# Mutating a nanobody against a Xenorhabdus DUF6817 protein

The starting design was a nanobody (VHH) that sat against a DUF6817 domain-containing protein from Xenorhabdus mainly through CDR3, with further contacts from the other loops and the framework. All structures and binding outcomes here came from computational prediction, not measurement.

Target sequence: MNLLSQIALSYEIDKSKIYGRHHSAHLIQTAGLLRKHGCRKEVIAAGLIHSIYDSNSIYQNNGVPITDRKNIIDITNKEIEELAYYYSLAHVLEDYNHLVSTIFPKRLIGDLADILVCDIIEQIIWCVDEKKIFTYQDAYEHLHKLSPVISYCRESIKVDYYHYLQTSLS

Starting nanobody: EVQLVESGGGLVQPGGSLRLSCAASGFTFSKYTMSWVRQAPGKGLEWIGRISTSGSPYYNPSLKSLVTISRDNSKNTLYLQMNSLRAEDTATYYCARHGPHFLYLAYWGQGTTVTVSS

The two are predicted to dock like this:
């Protein structure tokens, strides 16, 4: 039983189908992008579970409570869980400068930036390129806000970011 | 605090129409893409469509002919017009604000219930 399945069984996080797919498909594809770019296995695993602490509207009362972080550490490990925890703060805060300067531990910034950019690129691939639910103008409004994290990314992820940014401007 | 309050639900006959409203407060409404989502009894959530900050809507293809989404940024209000309603459109309808993260639906109202029944 894979990591996402173990967590989903405990916390019922995959009942909804948004933008024509289950949320687990998004999570799997984000982890796939991280693997394609050669990220460490802990970063790939954190990408696979990057939304587990979200108590947001997508998962109607389904997010793992912050009080249950120990259970997630036991299923995964301390490094994977710490990445997923700090990543969840990016879904709430709109200020990526504040995230990198104050919230994200300096030792994790590169890994968190990689997850953040791959998460957004995966959504562009599905929702803009494949399903055409959103436009590249919509994508631009979010891509340009990522600039504070881009310098911390792996080089191949930076290349992908600038590709999609340039596409959103044409 | 971000608040979204849906209204306009109720009982309607098949073939009828309803206009739902969503009152937004606690954020700069005009700067956020907004969505409508519904949940039929015992089912998962279904995305209805979104409307950009400039008022450009996009709809779930399976619902495109039945719905119209609009917004009035001066009134901080999102609207869902539904026509030719069917029994399968019985659901609780929610408005949702997109989060700071791309395409992520971060905030939801409590919903308004639409019942389509003879």
């Amino acid at each position: 039983m894979n990591l996402l399945s173990q967590i989903a069984l405990s916390y019922e996080i995959d009942k909804s189908k948004i933008y024509g797919r289950h949320h687990s498909a998004h999570l799997i594809q984000t982890a796939g992008l991280l693997r394609k770019h050669g990220c460490r296995k802990e970063v790939i695993a954190a990408g696979l579970i990057h939304s587990i602490y979200d108590s947001n509207s997508i998962y109607q009362n389904n997010g793992v409570p912050i009080t249950d972080r120990k259970n997630i550490i036991d299923i995964t490990n301390k490094e994977i869980e710490e990445l997923a925890y700090y990543y969840s703060l990016a879904h709430v805060l709109e200020d990526y400068n504040h995230l990198v300067s104050t919230i994200f531990p300096k030792r994790l910034i590169g890994d968190l930036a990689d997850i953040l950019v791959c998460d957004i690129i995966e959504q562009i691939i599905w929702c803009v390129d494949e399903k055409k639910i959103f436009t590249y103008q919509d994508a631009y409004e979010h891509l340009h806000k990522l600039s504070p994290v881009i310098s911390y990314c792996r080089e191949s992820i930076k290349v992908d970011y600038y590709h999609y940014l340039q596409t959103s401007l044409s | 605090e971000v608040q979204l309050v849906e209204s306009g639900g109720g009982l309607v006959q098949p073939g009828g129409s309803l206009r739902l409203s969503c009152a937004a407060s606690g954020f700069t409404f005009s700067k956020y893409t907004m969505s409508w989502v519904r949940q039929a009894p015992g089912k998962g959530l279904e995305w209805i469509g979104r409307i950009s900050t400039s008022g450009s809507p996009y709809y779930n293809p399976s619902l495109k002919s039945l719905v119209t989404i609009s917004r009035d940024n001066s009134k901080n209000t999102l609207y869902l017009q539904m026509n030719s309603l069917r029994a399968e459109d019985t659901a609780t309808y929610y408005c949702a604000r997109h989060g700071p993260h791309f395409l992520y639906l971060a905030y939801w109202g409590q919903g308004t219930t639409v019942t389509v029944s003879s």

Numbering is sequential along each chain, with no antibody scheme. In CDR3, F102 lay among target helix residues including I120, Q123 and H142, L103 touched target Y19, Q123, C127 and F134, and R97 formed a salt bridge with target E94. Binder L45, L105 and W108 gathered around target I58, while binder W47, R50, Y58 and H98 covered the target loop carrying I133 and F134.

## 1. F102H

The predicted effect of F102H was about neutral, so the starting design remained the reference. Histidine lost the phenylalanine's packing around target I120, I124 and V128, and the backbone hydrogen bond moved from target Q123 to H142. The pose shifted, and new contacts, including binder T33 with target E141, may have compensated.

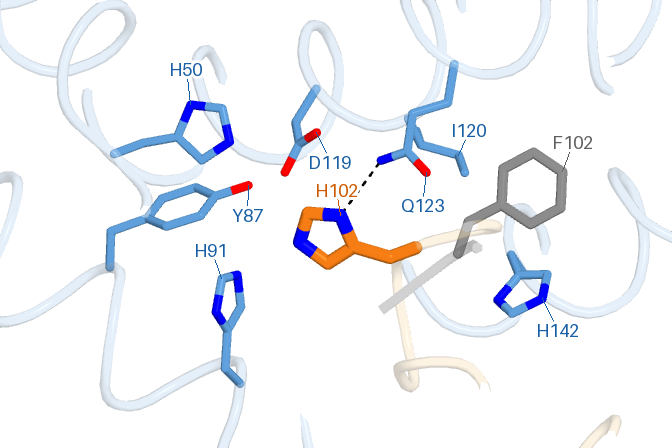
F102H, with the old side chain in gray, the new one in orange and target residues including H91, I120, Q123 and H142 in blue. Each close-up shows one of several predicted models, with close polar atoms joined by dashes; a bond that most other predictions lack is treated as absent in the text.

## 2. F102S

F102S was computed to make little difference and was not kept. Serine gave up the ring's packing but hydrogen-bonded to target Q123, with a backbone bond to target H142. Binder H101 gained contacts while Y104 lost some. Despite its many neighbors, the phenylalanine appeared replaceable.

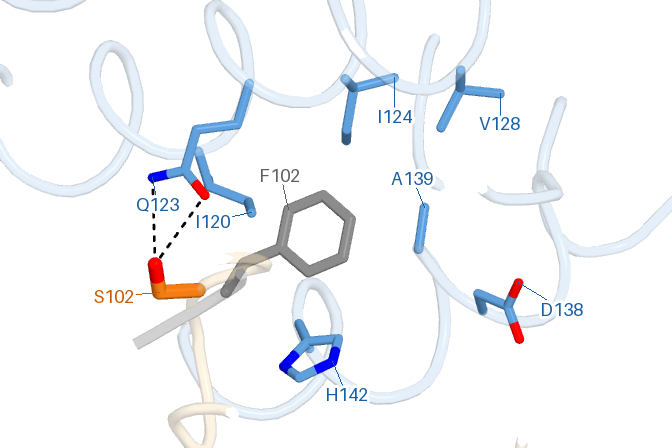
F102S beside target I120, Q123, I124 and H142.

## 3. R97L and Y107S

R97L with Y107S was strongly disfavored by the calculation. In the reference, binder R97 paired with target E94, whereas binder Y107 had no consistent partner. Leucine cannot form that salt bridge, which is a plausible cause, but the variant could not be placed reliably and neither mutation was tested alone.

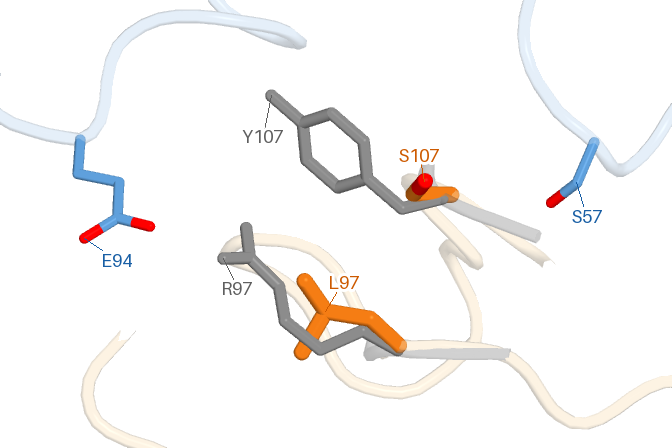
R97L and Y107S laid onto the reference pose, near target S57 and E94.

## 4. Y58Q and F102Y

Combining Y58Q and F102Y was predicted to destabilize the complex, and both were dropped. One removed the ring resting against target I133, and the other added a hydroxyl to the ring beside target I120 and I124. With the variant's binding geometry uncertain, the contacts could not explain the loss.

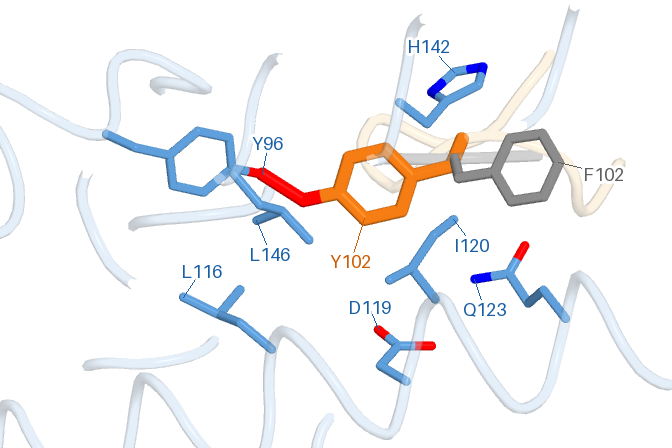
F102Y with target Y96, L116, I120, Q123 and H142.

## 5. P100A and L103F

P100A with L103F was favored by the calculation and became the reference. Phenylalanine retained the leucine's contacts and also reached target V128, D138 and H142. Alanine exchanged the proline's contacts with target E94 and H142 for a backbone hydrogen bond to target K145. Meanwhile, binder F102 left target I124 and D138 and met H91. Fuller packing or a less constrained loop could each have helped.

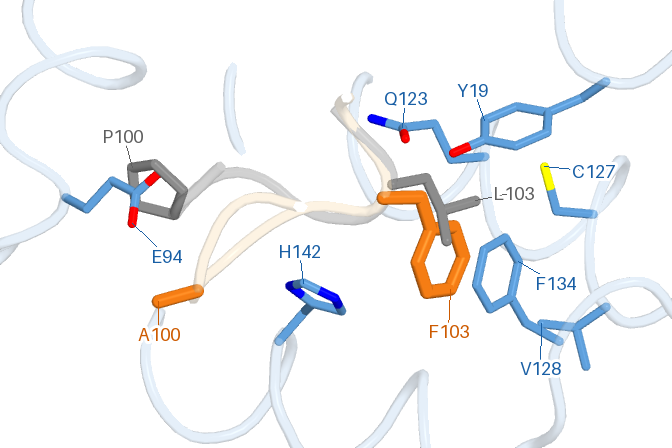
L103F and P100A with target Y19, E94, C127, F134 and H142.

## 6. F102S

On this background, F102S had a positive predicted effect and was carried forward. Serine replaced packing against target H91 and I120 with a hydrogen bond to target Q123, keeping the backbone bond to H142. Binder Y104 lost its bond to target H26 but gained target I18, Y19 and R21.

The same mutation had been neutral in variant 2, so its value depended on the changes at binder positions 100 and 103. Perhaps the ring had less to contribute once it had moved.

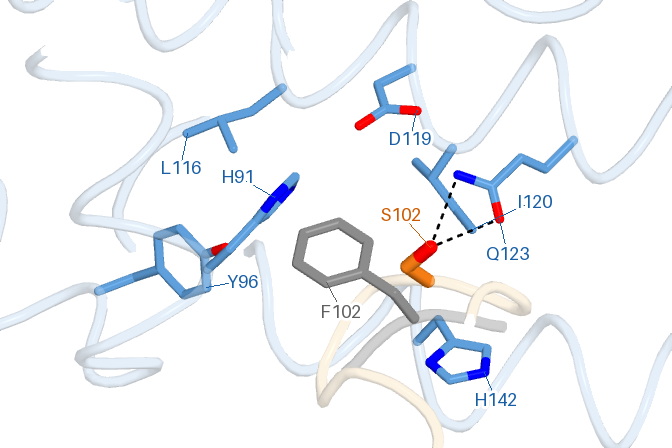
F102S among target H91, I120, Q123 and H142.

## 7. H101Y and S102Q

The calculation was essentially indifferent to H101Y with S102Q, and the reference stood. Glutamine reproduced the serine's hydrogen bonds. Tyrosine stayed against target Y96 and K145, losing L146 but bonding to the backbone of target E94. Such similar contacts fit the similar outcome.

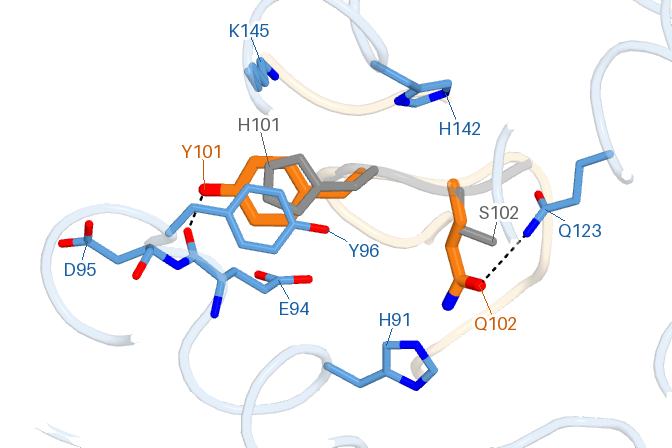
H101Y and S102Q with target E94, Y96, Q123, H142 and K145.

## 8. H98D and F103L

H98D with F103L was computed to be highly unfavorable. Binder H98 and F103 had both leaned on target F134, and no dependable arrangement emerged for the variant. A carboxylate beside that nonpolar ring could be costly to desolvate. Since leucine had already served at position 103 in the starting design, H98D was the likelier cause, though it was not isolated.

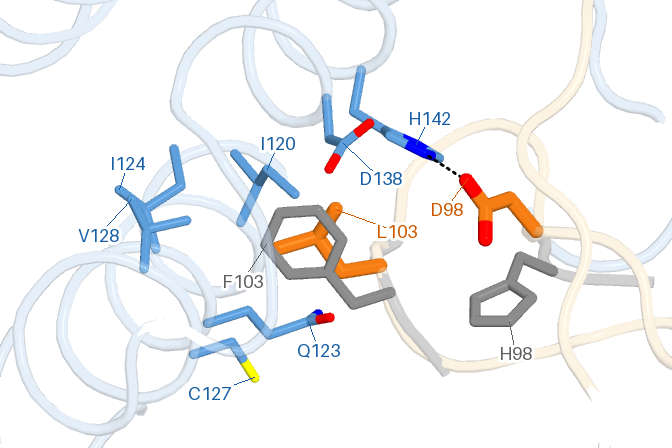
F103L and H98D with target Q123, C127, V128, D138 and H142.

## 9. Y32L and F103N

The predicted effect of Y32L with F103N was strongly negative. Binder Y32 had only grazed target E94 and K145, while F103 had filled a pocket lined by target I124, C127, V128 and F134. A small polar amide probably suited that greasy lining poorly, but the paired mutations and an unresolved binding mode left this an inference.

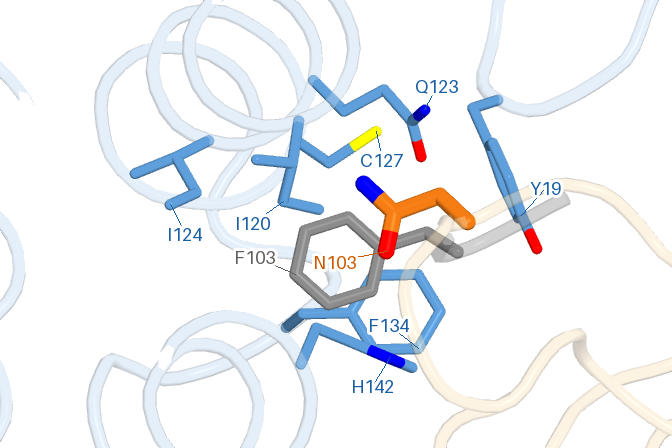
F103N laid onto the reference pose, among target Y19, I124, C127 and F134.

## 10. Y58G

Y58G was predicted to stabilize the complex and joined the reference. The CDR2 tyrosine had rested on target I133, and glycine made no lasting contact. Elsewhere, binder W47 reached target F134 and binder G99 gained a backbone hydrogen bond to target H142, although binder R50 lost its bond to target I133. Removing the ring may have let its neighbors settle better, since glycine itself offered no contact to explain the gain.

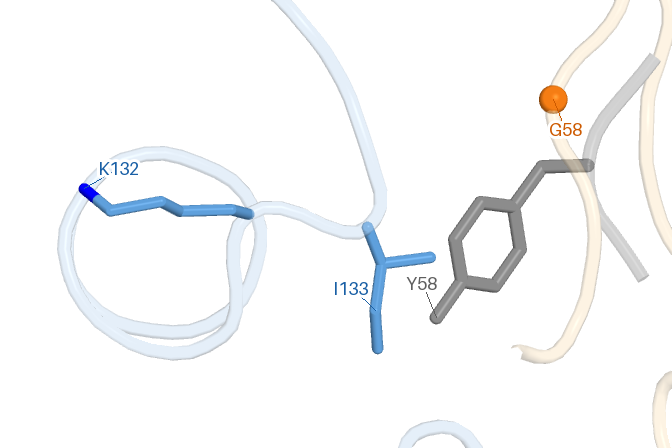
Y58G beside target K132 and I133.

## 11. T53R and L105V

The calculation disfavored T53R with L105V, so neither was kept. Arginine added a salt bridge to target E141, which threonine had simply touched. Valine still met target I58 but lost the backbone hydrogen bond there and the leucine's reach to target I18. Binder K31 and G99 also lost backbone bonds. The new charge pair apparently did not offset these losses.

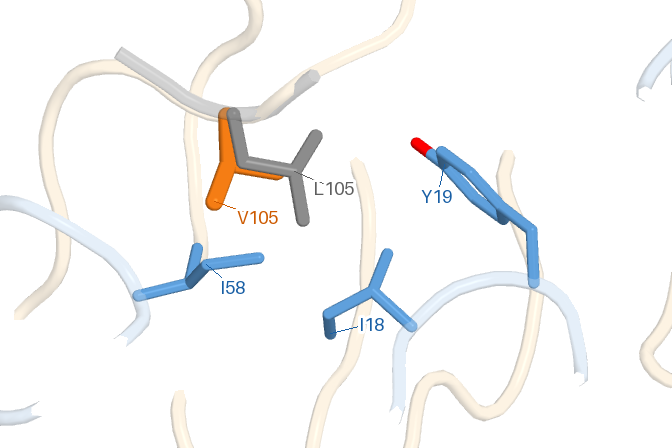
L105V with target I18, Y19 and I58.

## 12. A100K, H101Y, F103L and L105F

Together, A100K, H101Y, F103L and L105F were computed to be favorable, giving a new reference. Lysine kept the alanine's backbone bonds and added contact with target K145. Tyrosine left target H91 and L116 to lie along target E94, D95 and Y96, hydrogen-bonding to that stretch of backbone.

Leucine covered less of the pocket than phenylalanine had but held target Q123, C127, F134 and H142. Binder F105 kept target I18 and traded I58 for Y19, an aromatic partner for its ring. No single mutation could be credited.

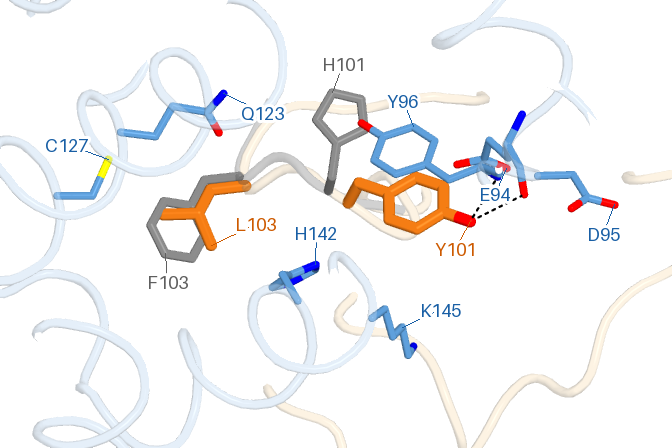
F103L and H101Y with target E94, Y96, Q123, C127 and H142.

## 13. F105G

F105G was predicted to destabilize the complex severely. The ring's packing against target I18 and Y19 vanished, and glycine only brushed target S57 and I58. Binder L103 also lost target H142, and new contacts from binder W108 did not make up the difference. This single mutation pointed to a need for hydrophobic bulk at position 105, though glycine's flexibility may also have hurt.

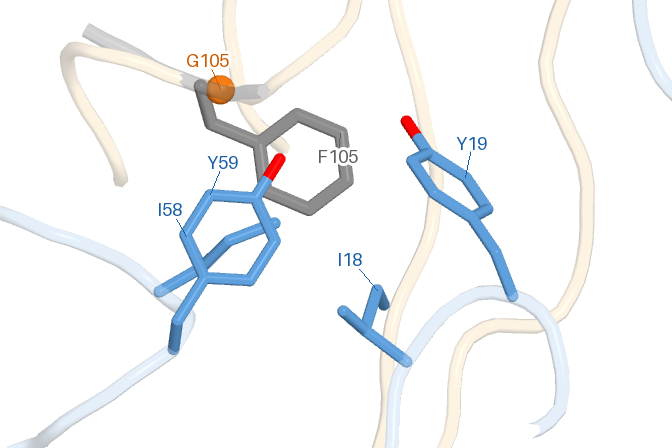
F105G with target I18, Y19, I58 and Y59.

## 14. K100G and Y101H

K100G with Y101H left predicted stability roughly unchanged, and the reference was retained. Glycine lost the lysine's packing but preserved the backbone bonds to target E94 and H142. Histidine gave up the tyrosine's bond to target E94 and bonded to target Y87 and Y96, while binder Y32 picked up target E94. The loop seemed to have comparable ways of engaging this patch.

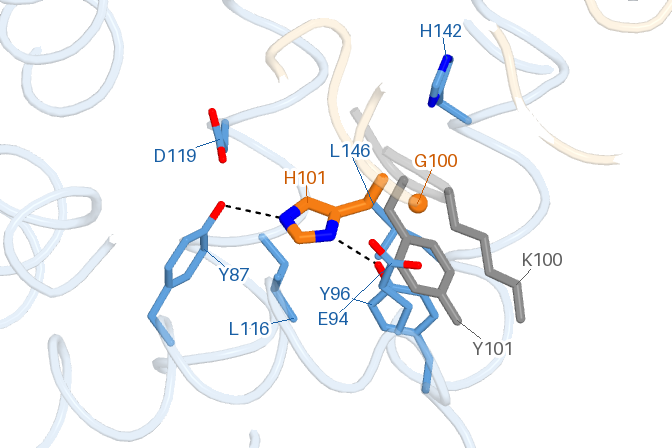
Y101H and K100G with target Y87, E94, Y96 and H142.

## 15. K100G, Y101H, L103F and F105L

The set K100G, Y101H, L103F and F105L had a negative predicted effect and was not adopted. Binder positions 100 and 101 behaved much as in variant 14, suggesting that the other pair tipped the balance. Phenylalanine again filled more of the pocket, but binder L105 touched target I58 in place of Y19, and binder L45 lost backbone bonds to target S16 and K17. Those losses may have outweighed the fuller pocket.

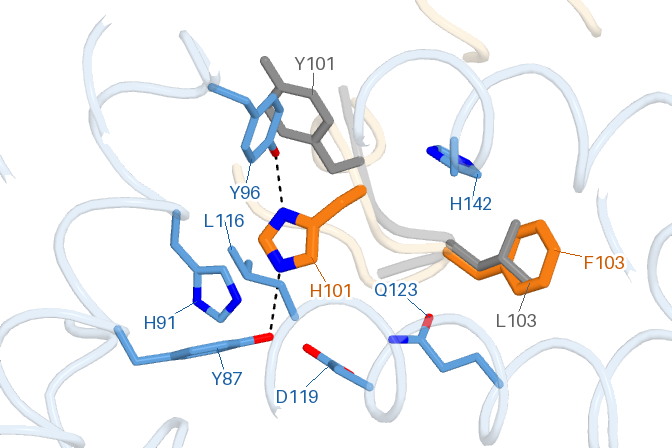
L103F and Y101H with target Y87, H91, Y96, Q123 and H142.

## 16. S52R, G99K, Y101S and L103V

The calculation heavily disfavored the combination of S52R, G99K, Y101S and L103V. In the reference, binder S52 had skimmed target D138, and binder G99 had made a backbone bond to target H142. Both became long and cationic, while the side chains facing target Y96 and C127 shrank. Crowding and lost packing were both plausible, but no trustworthy placement was obtained to distinguish them.

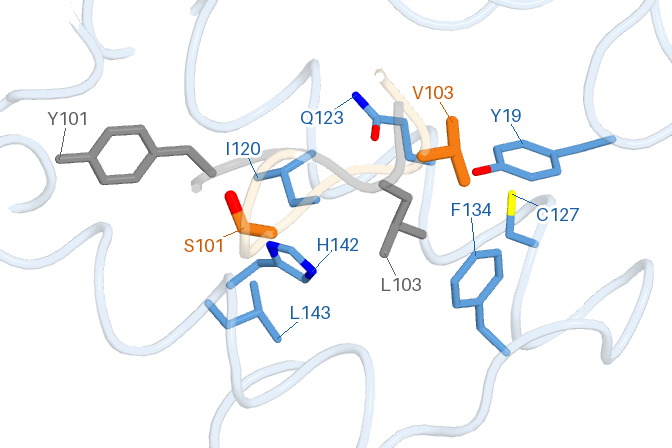
Y101S and L103V laid onto the reference pose, near target Y19, Q123, C127, F134 and H142.

## The resulting design and what the target wants

Variant 12 was the best overall, strongly favored over the start and with a confidently predicted interface. Its net mutations were Y58G, P100K, H101Y, F102S and L105F, with position 103 back at leucine.

Final nanobody: EVQLVESGGGLVQPGGSLRLSCAASGFTFSKYTMSWVRQAPGKGLEWIGRISTSGSPGYNPSLKSLVTISRDNSKNTLYLQMNSLRAEDTATYYCARHGKYSLYFAYWGQGTTVTVSS

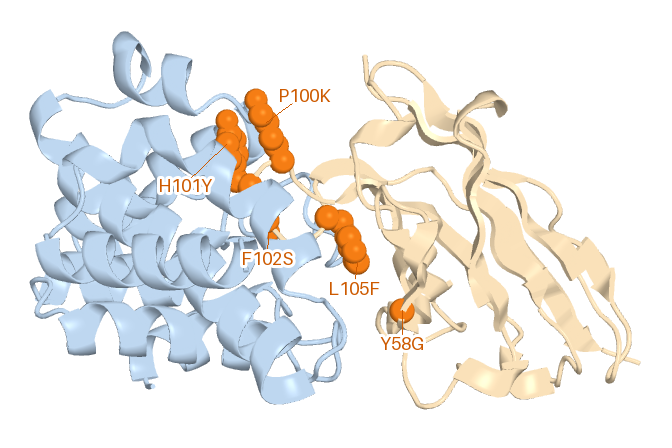
The whole final complex, with the target in pale blue, the binder in pale orange and side chains that differ from the start as orange spheres.

The predictions favor a CDR3 that combines hydrophobic anchors with hydrogen bonds. Binder position 105 is best served by a large nonpolar side chain against target I18 and Y19, and position 103 by leucine or phenylalanine near target C127 and F134. Position 102 suits a polar partner for target Q123, such as serine or glutamine, depending on its neighbors. Position 101 accepts tyrosine or histidine beside target Y96, while position 100 appears to work mainly through its backbone. Outside CDR3, glycine is favored over tyrosine at 58, and framework L45, W47 and W108 cover the target's loops.

The favored designs all kept binder R97 for target E94 and binder H98 for target F134, along with G99 and Y104. The clearest thing to avoid is stripping the side chain from position 105. Losing the charge at 97, adding an acid at 98, enlarging 99 or placing a small polar residue at 103 also looks risky in the predictions, although each was seen only alongside other mutations.